A tyrosine on a β-strand, near the start of the chain, is the landmark of the site we are looking at. It belongs to our target, an ASCH domain-containing protein from Streptomyces, and our binder is a 124-residue nanobody.

Here is the target sequence: MNSQSLYFHPDYLDAVRAGRKTTTVRFRDPVEVGPVSLVFELDEEVILPGVVTQLTGKTVAQLSEADARADGFRDLTELHGRLRHHYPDIGPADHITVVHFRPVH

And here is the starting nanobody: QVQLVESGGGLVQAGGSLRLSCAASRRIFNNYPMAWFRQAPGKEREFVAKISLFTGKTTYGDSVKGRFTISRDNAEYLVYLQMDSLKPEDTAVYYCAAGGKPGNSRLPESYNYWGQGTQVTVSS

Modelled complex:
């Protein structure tokens, strides 16, 4: 059985631990509901056990301010900026997955 | 369903340079950290270099530090290994790898996805 992992920028570790970041937007990533390792790329990797609870499909243009806040951002402008930075070829019509997750203790 | 393909291997004289490329599917390139390993005849697969997915931070094996450089071309979905000051002991099959398992990133066991390898031969 292959365990699934979600990789995160290390800046998001505190937000995930605090429950401020409960979603992550993924493009071209087959994610499944169920157990997941949440991996933060610090100098030494920090690995939190977690669970993917829900997957919501939409286009980039359909992302809302509520989506941005669940992803741990101030607003949709910040979310779009981070998406463009990480996925340089992403556009408003592209289909993405809003991955709902939580750490488990 | 080829997800990682290495290229750029060949024969080079000692002291020379070579650049390897790894073409990755968009799915792999955008979602996992990537690394190079190598395997010389009769030896275990050895960690060469890793580049972090988000920060671009690079890590190198002790035997190549200062001579090899890993980098990403995000527009072309390529990872490079620039190899300078090559030595005969750098002769090996070089493998591109991508993560997917938590753990020690210097170990091959932390990587789910592998290319088929490209031969590098450094002559005296």
């Amino acid at each position: 059985m292959n365990s699934q992992s979600l990789y995160f920028h290390p800046d998001y570790l505190d937000a995930v631990r605090a429950g401020r970041k409960t979603t992550t937007v993924r493009f071209r990533d087959p994610v499944e509901v169920g157990p997941v390792s949440l991996v933060f790329e610090l100098d030494e990797e920090v690995i939190l056990p977690g669970v993917v609870t829900q997957l919501t499909g939409k286009t980039v243009a359909q992302l809302s301010e509520a989506d941005a806040r669940a992803d741990g951002f101030r607003d949709l402008t910040e979310l779009h900026g981070r998406l463009r930075h990480h996925y340089p070829d992403i556009g408003p019509a592209d289909h993405i997955t809003v991955v709902h997750f939580r750490p488990v203790h | 369903q080829v997800q990682l393909v290495e290229s750029g291997g060949g024969l080079v004289q000692a002291g020379g340079s070579l650049r390897l490329s790894c073409a990755a599917s968009r799915r792999i390139f955008n979602n996992y950290p990537m690394a190079w390993f190598r395997q010389a005849p009769g030896k275990e697969r050895e960690f060469v270099a890793k580049i972090s997915l988000f920060t671009g931070k690079t890590t190198y094996g002790d035997s190549v530090k200062g001579r090899f450089t890993i980098s990403r071309d995000n527009a072309e979905y390529l990872v490079y290994l620039q190899m300078d000051s090559l030595k005969p002991e750098d002769t090996a099959v070089y493998y591109c790898a991508a993560g997917g398992k938590p753990g020690n990133s210097r170990l091959p066991e932390s990587y789910n996805y592998w290319g088929q390898g490209t031969q590098v031969t450094v002559s005296s």

We number sequentially along each chain, without an antibody numbering scheme. All the structures and outcomes that follow are computed predictions, and none has been checked in the laboratory.

That tyrosine is the target's Tyr7, and all three of the nanobody's CDR loops meet it. CDR1 also reaches the target's Arg28 to Pro30, His86, Tyr87 and Asp89. CDR2 lies along an acidic stretch containing the target's Glu41, Asp43 and Glu45, while CDR3 runs past its Ser5, Ser37 and Ile47.

Every mutation is in the nanobody. Each variant is built on and compared with the best design so far, which we call the reference.

## Thr55 to serine

We begin in CDR2 with T55S, and predicted binding is essentially unchanged. Serine keeps threonine's hydroxyl, drops its methyl, and still rests against the target's His9 and Pro10, so the methyl seems dispensable. Elsewhere, the nanobody's Ser52 settles against the target's Glu41, while a salt bridge to its Asp89 and a backbone hydrogen bond to its Ser5 disappear. The starting design remains the reference.

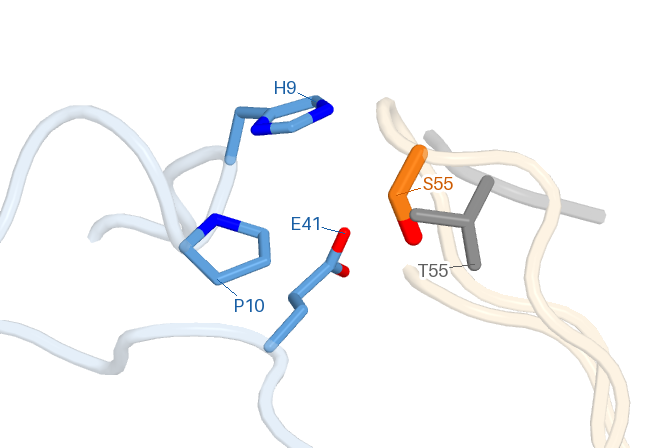
T55S beside the target's His9, Pro10 and Glu41, with the old side chain in gray, the new one in orange and target residues in blue. Each close-up shows one of several predicted models, with close polar atoms joined by dashes; a bond that most other predictions lack is treated as absent in the text.

## Asn30 to serine

N30S, in CDR1, is expected to enhance affinity. Both residues hydrogen-bond through their backbone to the target's His86 and lie against its Tyr87, and the neighbouring Asn31 actually loses a hydrogen bond to the backbone of the target's Arg28. The contacts therefore don't explain the gain, though a smaller polar side chain may fit more easily here. Ser30 goes into the reference.

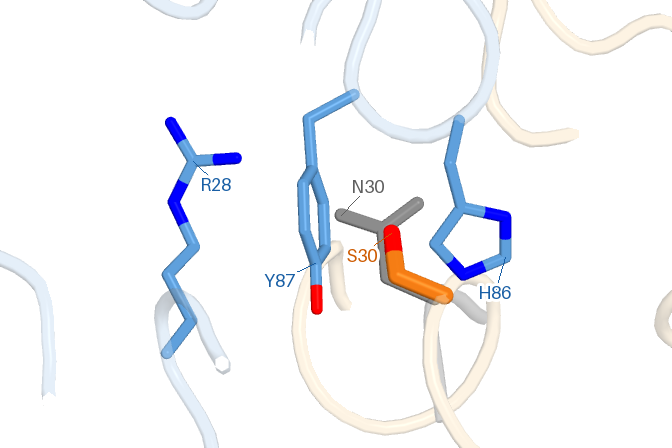
N30S with the target's Arg28, His86 and Tyr87.

## Phe54 to tyrosine

With F54Y in CDR2, the design ranks about level with the reference. Phenylalanine nestles among the target's Tyr7, Phe8, His9 and His86, with a backbone hydrogen bond to Glu41. Tyrosine preserves all this and adds a hydrogen bond to the backbone of the target's Tyr7. That bond may only repay the cost of taking a hydroxyl out of water. We keep Phe54 for now.

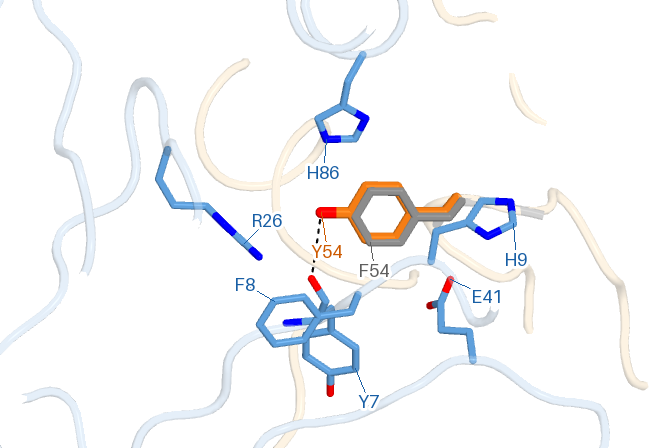
F54Y among the target's Tyr7, Phe8, His9, Arg26, Glu41 and His86.

## Ser52 to glutamine

S52Q, also in CDR2, gives a better predicted binder. Serine hardly reaches the target's Glu41, whereas glutamine lies against it and hydrogen-bonds to the backbone of Leu42. The nanobody's Asn31 also picks up a hydrogen bond to the backbone of the target's Phe27. A longer, neutral amide plausibly bridges the gap without bringing negative charge to an acidic loop. The reference now carries Ser30 and Gln52.

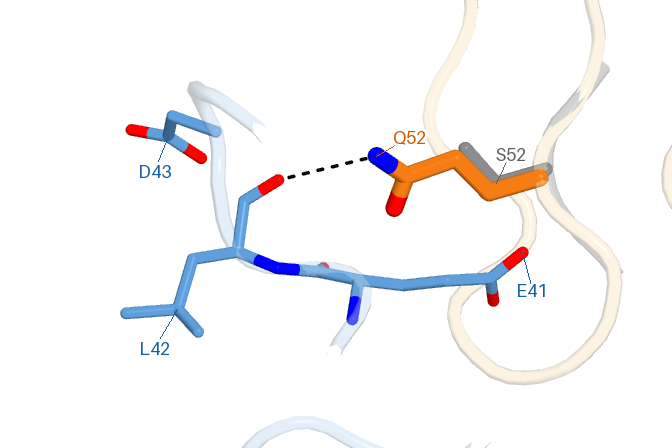
S52Q alongside the target's Glu41, Leu42 and Asp43.

## Leu53 to asparagine

One position along, L53N makes predicted binding much weaker. The backbone hydrogen bond to the target's Glu41 survives, but leucine's packing against His86 is gone. Asparagine is similar in size and far more polar, which suggests that this spot needs a hydrophobic surface reaching the histidine ring. Leucine stays.

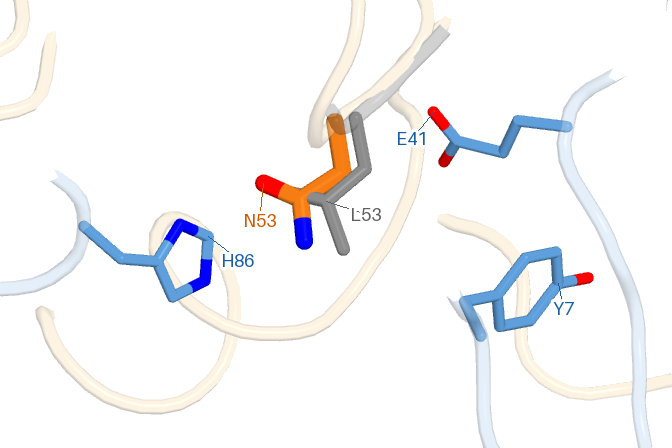
L53N with the target's Tyr7, Glu41 and His86.

## Pro102 to tyrosine

Moving to CDR3, we find that P102Y ranks lower. Proline's contact with the target's Ser37 gives way to a backbone hydrogen bond with Ser5. Meanwhile, the nanobody's Tyr32 and Gly100 both lose their hold on the target's Tyr7, and framework residue Tyr77 loses its hydrogen bond to the target's Asp89. The large ring probably disturbs how the loops sit, and we set it aside.

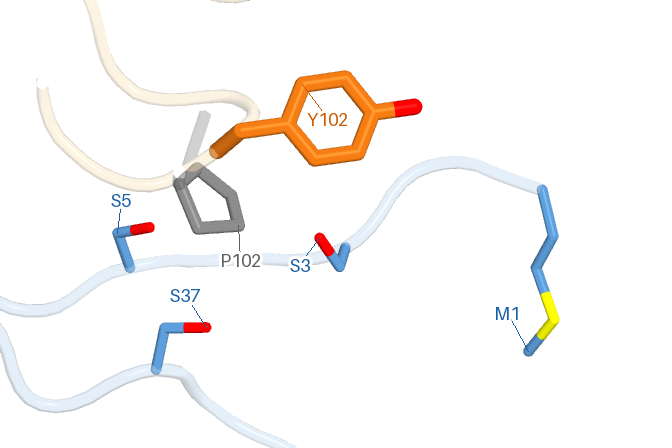
P102Y near the target's Met1, Ser3, Ser5 and Ser37.

## Gly99 to asparagine

G99N, earlier in CDR3, leaves expected affinity about where it was. Glycine only grazes the target's Tyr7, and asparagine finds no lasting partner. Around it, the nanobody's Thr55 and Gly103 gain backbone hydrogen bonds to the target's Glu41 and Glu45, respectively. Its Pro102 moves from the target's Ser37 to Val39, and its Tyr32 comes off Tyr7. These changes seem to cancel, and the reference keeps Gly99.

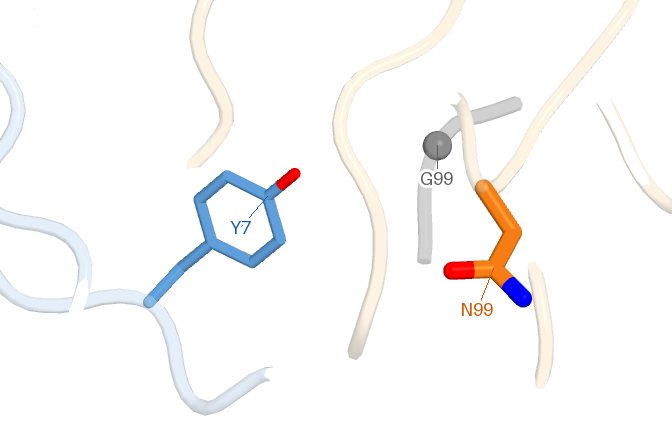
G99N and the target's Tyr7.

## Gly103 to leucine

The CDR3 mutation G103L yields a poorer predicted binder. Glycine brushes the target's Glu45 and Ile47, and leucine brushes only Glu45, so the added bulk buys no real packing. The nanobody's Asn31 also loses its bond to the target's Phe27 backbone. Perhaps the loop needs glycine's conformational freedom here. We retain Gly103.

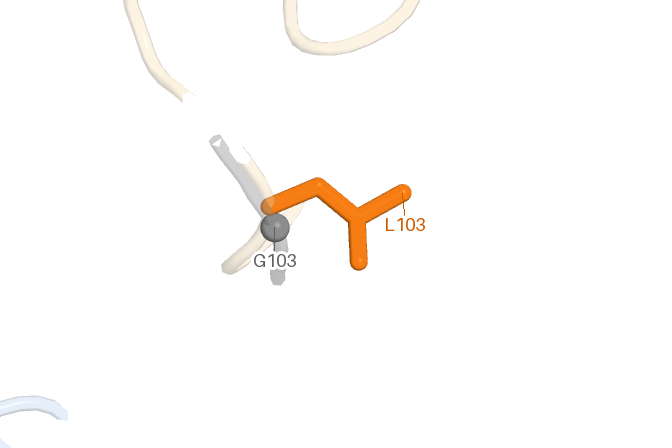
G103L, with no target residue near enough to be drawn.

## Pro33 to phenylalanine

Back in CDR1, P33F ranks far lower. Proline sits against the target's Tyr7, but with phenylalanine the complex has no reliably predicted arrangement, so we cannot describe new contacts. One possibility is that proline's compact, rigid ring provides a fit that other side chains cannot reproduce. Pro33 remains.

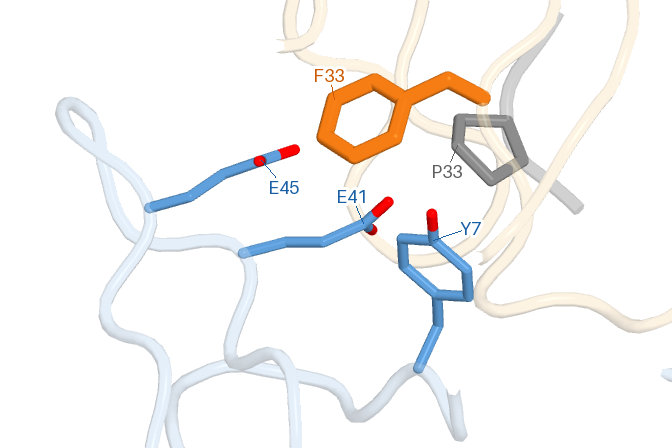
P33F laid onto the reference's pose, with the target's Tyr7, Glu41 and Glu45.

## Lys57 to serine

K57S, in CDR2, is expected to reduce affinity. Lysine lies against the target's Asp43 and forms a salt bridge with it, while serine makes no persistent contact. The likely reason is that we lose both the reach and the positive charge that suit this acidic loop. The reference keeps its lysine.

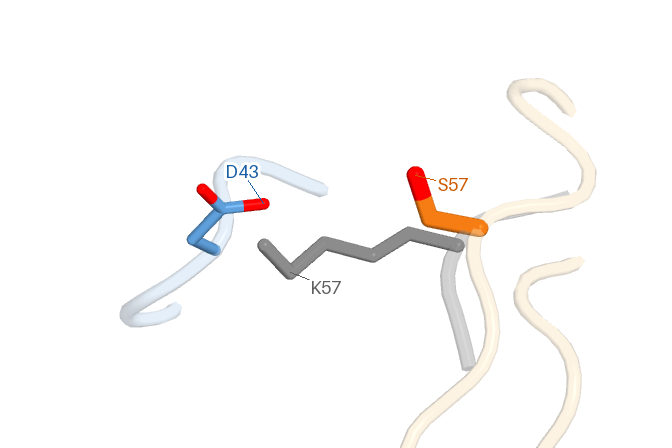
K57S opposite the target's Asp43.

## Pro33 to threonine

For P33T, predicted binding is much weaker. Threonine still touches the target's Tyr7 and adds a hydrogen bond to Glu41, and the nanobody's Gln52 gains one to that glutamate's backbone. These contacts don't account for the drop. Since threonine is small, bulk alone cannot be the trouble at this position, and proline's shape or backbone restraint is a likelier factor. We stay with proline.

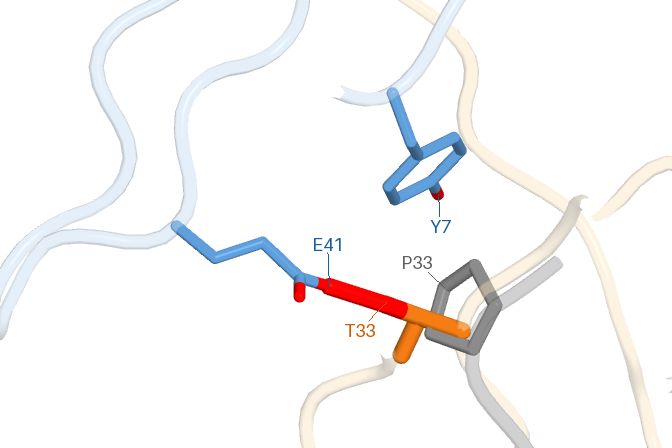
P33T with the target's Tyr7 and Glu41.

## Ser30 to asparagine

S30N restores the original CDR1 residue, now with Gln52 present, and it ranks lower. Contacts with the target's His86 and Tyr87 are again the same. The losses are elsewhere: the nanobody's Arg27, Asn31 and Tyr77 let go of the target's Arg28, Phe27 and Asp89, respectively. Serine is thus preferred in both backgrounds, possibly through how it seats the loop, and it stays.

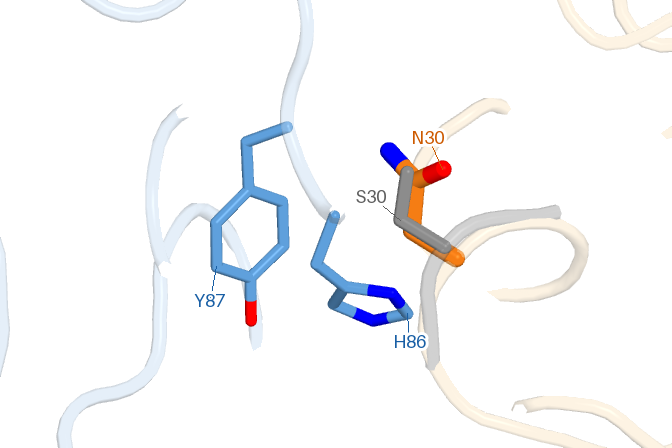
S30N beside the target's His86 and Tyr87.

## Gln52 to glutamate

Q52E in CDR2 is a far poorer predicted binder. Glutamate has nearly glutamine's shape and still lies against the target's Glu41, but now like charges meet. It also lacks the amide hydrogen-bond donor, and the bond to the target's Leu42 backbone vanishes, as does the one from the nanobody's Asn31 to the target's Phe27. Repulsion and the missing donor probably both contribute. Gln52 is kept.

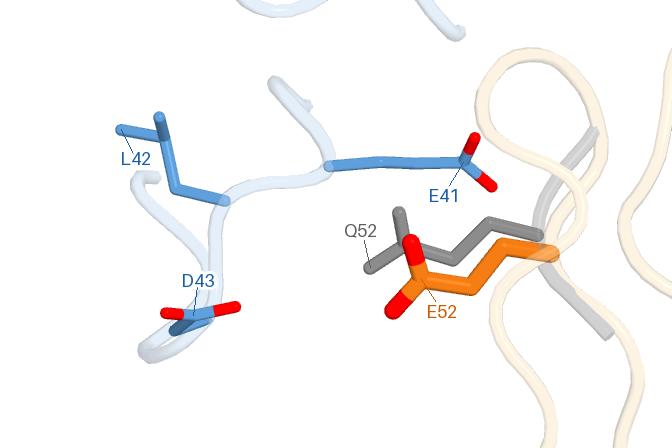
Q52E with the target's Glu41, Leu42 and Asp43.

## Positions 53, 102 and 103

Together, L53I in CDR2 and P102G and G103I in CDR3 are expected to reduce affinity. Ile53 keeps the backbone bond to the target's Glu41, but packs against Tyr7 and Glu41 instead of His86. Gly102 gives up proline's contact with the target's Ser37, and both it and Ile103 merely skim the surface. The nanobody's Gly100 also loses its backbone bond to the target's Tyr7.

Losing His86 echoes L53N, and bulk at 103 echoes G103L, but we cannot assign the drop to any one mutation. The reference is unchanged.

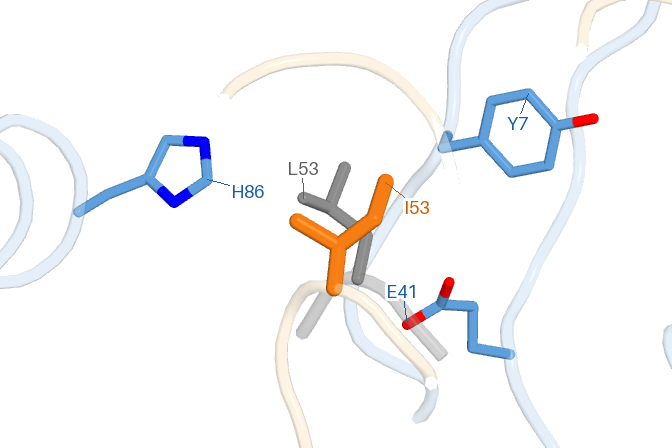
L53I with the target's Tyr7, Glu41 and His86.

## Positions 54, 102 and 105

When F54Y in CDR2 joins P102G and S105P in CDR3, predicted binding is stronger. Tyr54 keeps the ring's contacts and again hydrogen-bonds to the backbone of the target's Tyr7. Gly102 trades packing on the target's Ser37 for a backbone bond to Tyr7, and the nanobody's Gly103 gains one to the target's Glu45. Ser105 only grazed that glutamate, and Pro105 has no stable contact. The nanobody's Asn31 loses its bond to the target's Phe27.

Glycine may let CDR3 approach more closely while proline steadies it. Still, F54Y alone was neutral and the other mutations are not isolated, so the credit belongs to the combination. All three enter the reference.

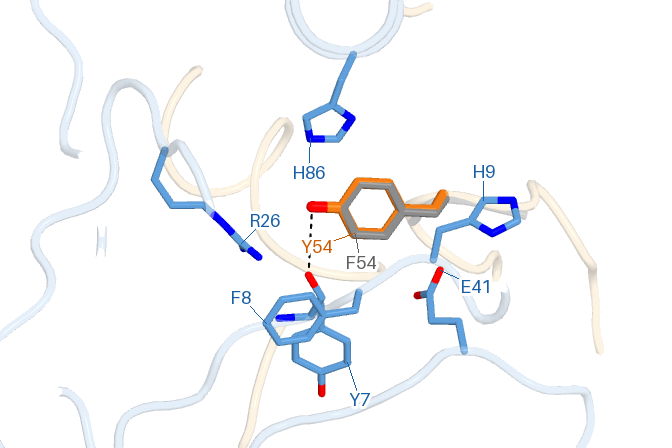
F54Y surrounded by the target's Tyr7, Phe8, His9, Arg26, Glu41 and His86.

## Tyr32 to leucine

Y32L, in CDR1, ranks lower than this new reference. Both side chains lie against the target's Tyr7, so the contacts offer no clear explanation. A broad aromatic ring may cover that tyrosine, or support its own loop, better than leucine does. Tyr32 is retained.

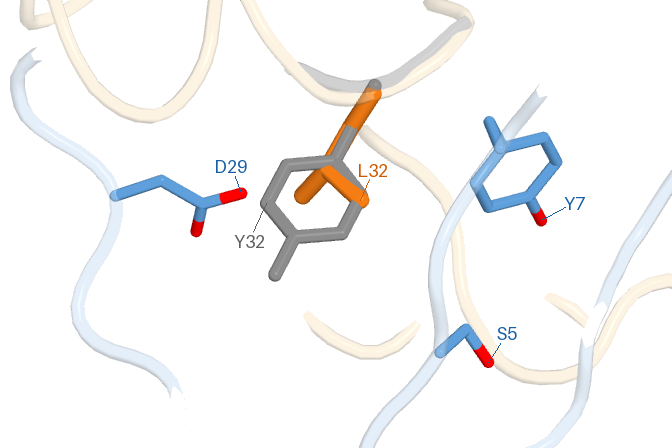
Y32L near the target's Ser5, Tyr7 and Asp29.

## Pro33 to arginine

P33R in CDR1 is expected to reduce affinity sharply. Arginine keeps proline's contact with the target's Tyr7, hydrogen-bonds to it, and forms salt bridges with Glu41 and Glu45. But the whole nanobody shifts: its Phe29 and Ser30 gain contacts with the target's Pro30 and Asp29, while its Arg26 leaves the target's Arg28 and Asp89. Aromatic, small polar and charged replacements have all ranked far lower, which points to proline's own geometry. Pro33 stays.

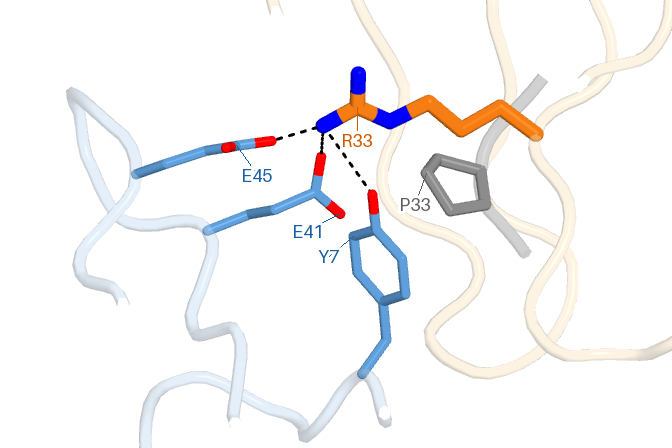
P33R with the target's Tyr7, Glu41 and Glu45.

## What this target asks of a binder

The best design overall carries N30S, S52Q, F54Y, P102G and S105P. It ranks far higher than the starting nanobody, and its interface is predicted with confidence.

Here is its sequence: QVQLVESGGGLVQAGGSLRLSCAASRRIFSNYPMAWFRQAPGKEREFVAKIQLYTGKTTYGDSVKGRFTISRDNAEYLVYLQMDSLKPEDTAVYYCAAGGKGGNPRLPESYNYWGQGTQVTVSS

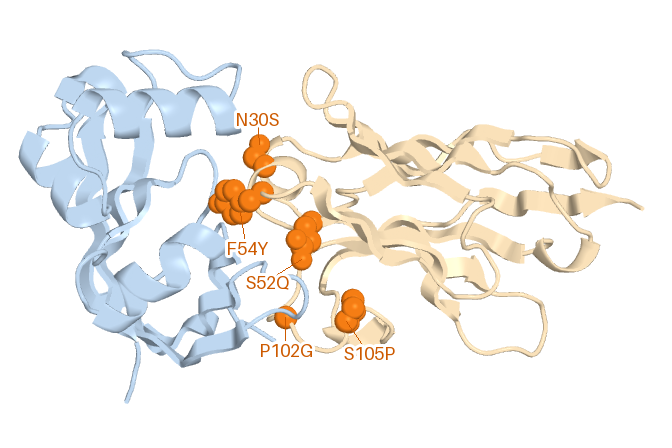
The whole final complex, with the target in pale blue, the nanobody in pale orange and side chains that differ from the start as orange spheres.

The predictions favor a close fit around the target's Tyr7. The nanobody supplies it with an aromatic ring at 32, proline at 33, phenylalanine or tyrosine at 54, and backbone hydrogen bonds from Gly100 and Gly102. Glycine at 102 is supported only in combination with Tyr54 and Pro105. By the target's His86 and Tyr87, the preference is for a hydrophobic leucine at 53 and a small serine at 30.

Along the target's acidic stretch, the predictions favor a neutral glutamine at 52 reaching the Leu42 backbone and a long, positive lysine at 57 beside Asp43, although the final model shows that lysine packing without its salt bridge. The nanobody's Lys50 pairs with the target's Glu45 throughout, but was never varied. Positions 55 and 99 tolerate the single changes tried.

What the predictions discourage is negative charge at 52, a polar residue at 53, bulk at 102 or 103, and replacing Pro33. At this site, extra hydrogen bonds and salt bridges do not by themselves make a better predicted binder, and they seem to help only when the loops keep their fit.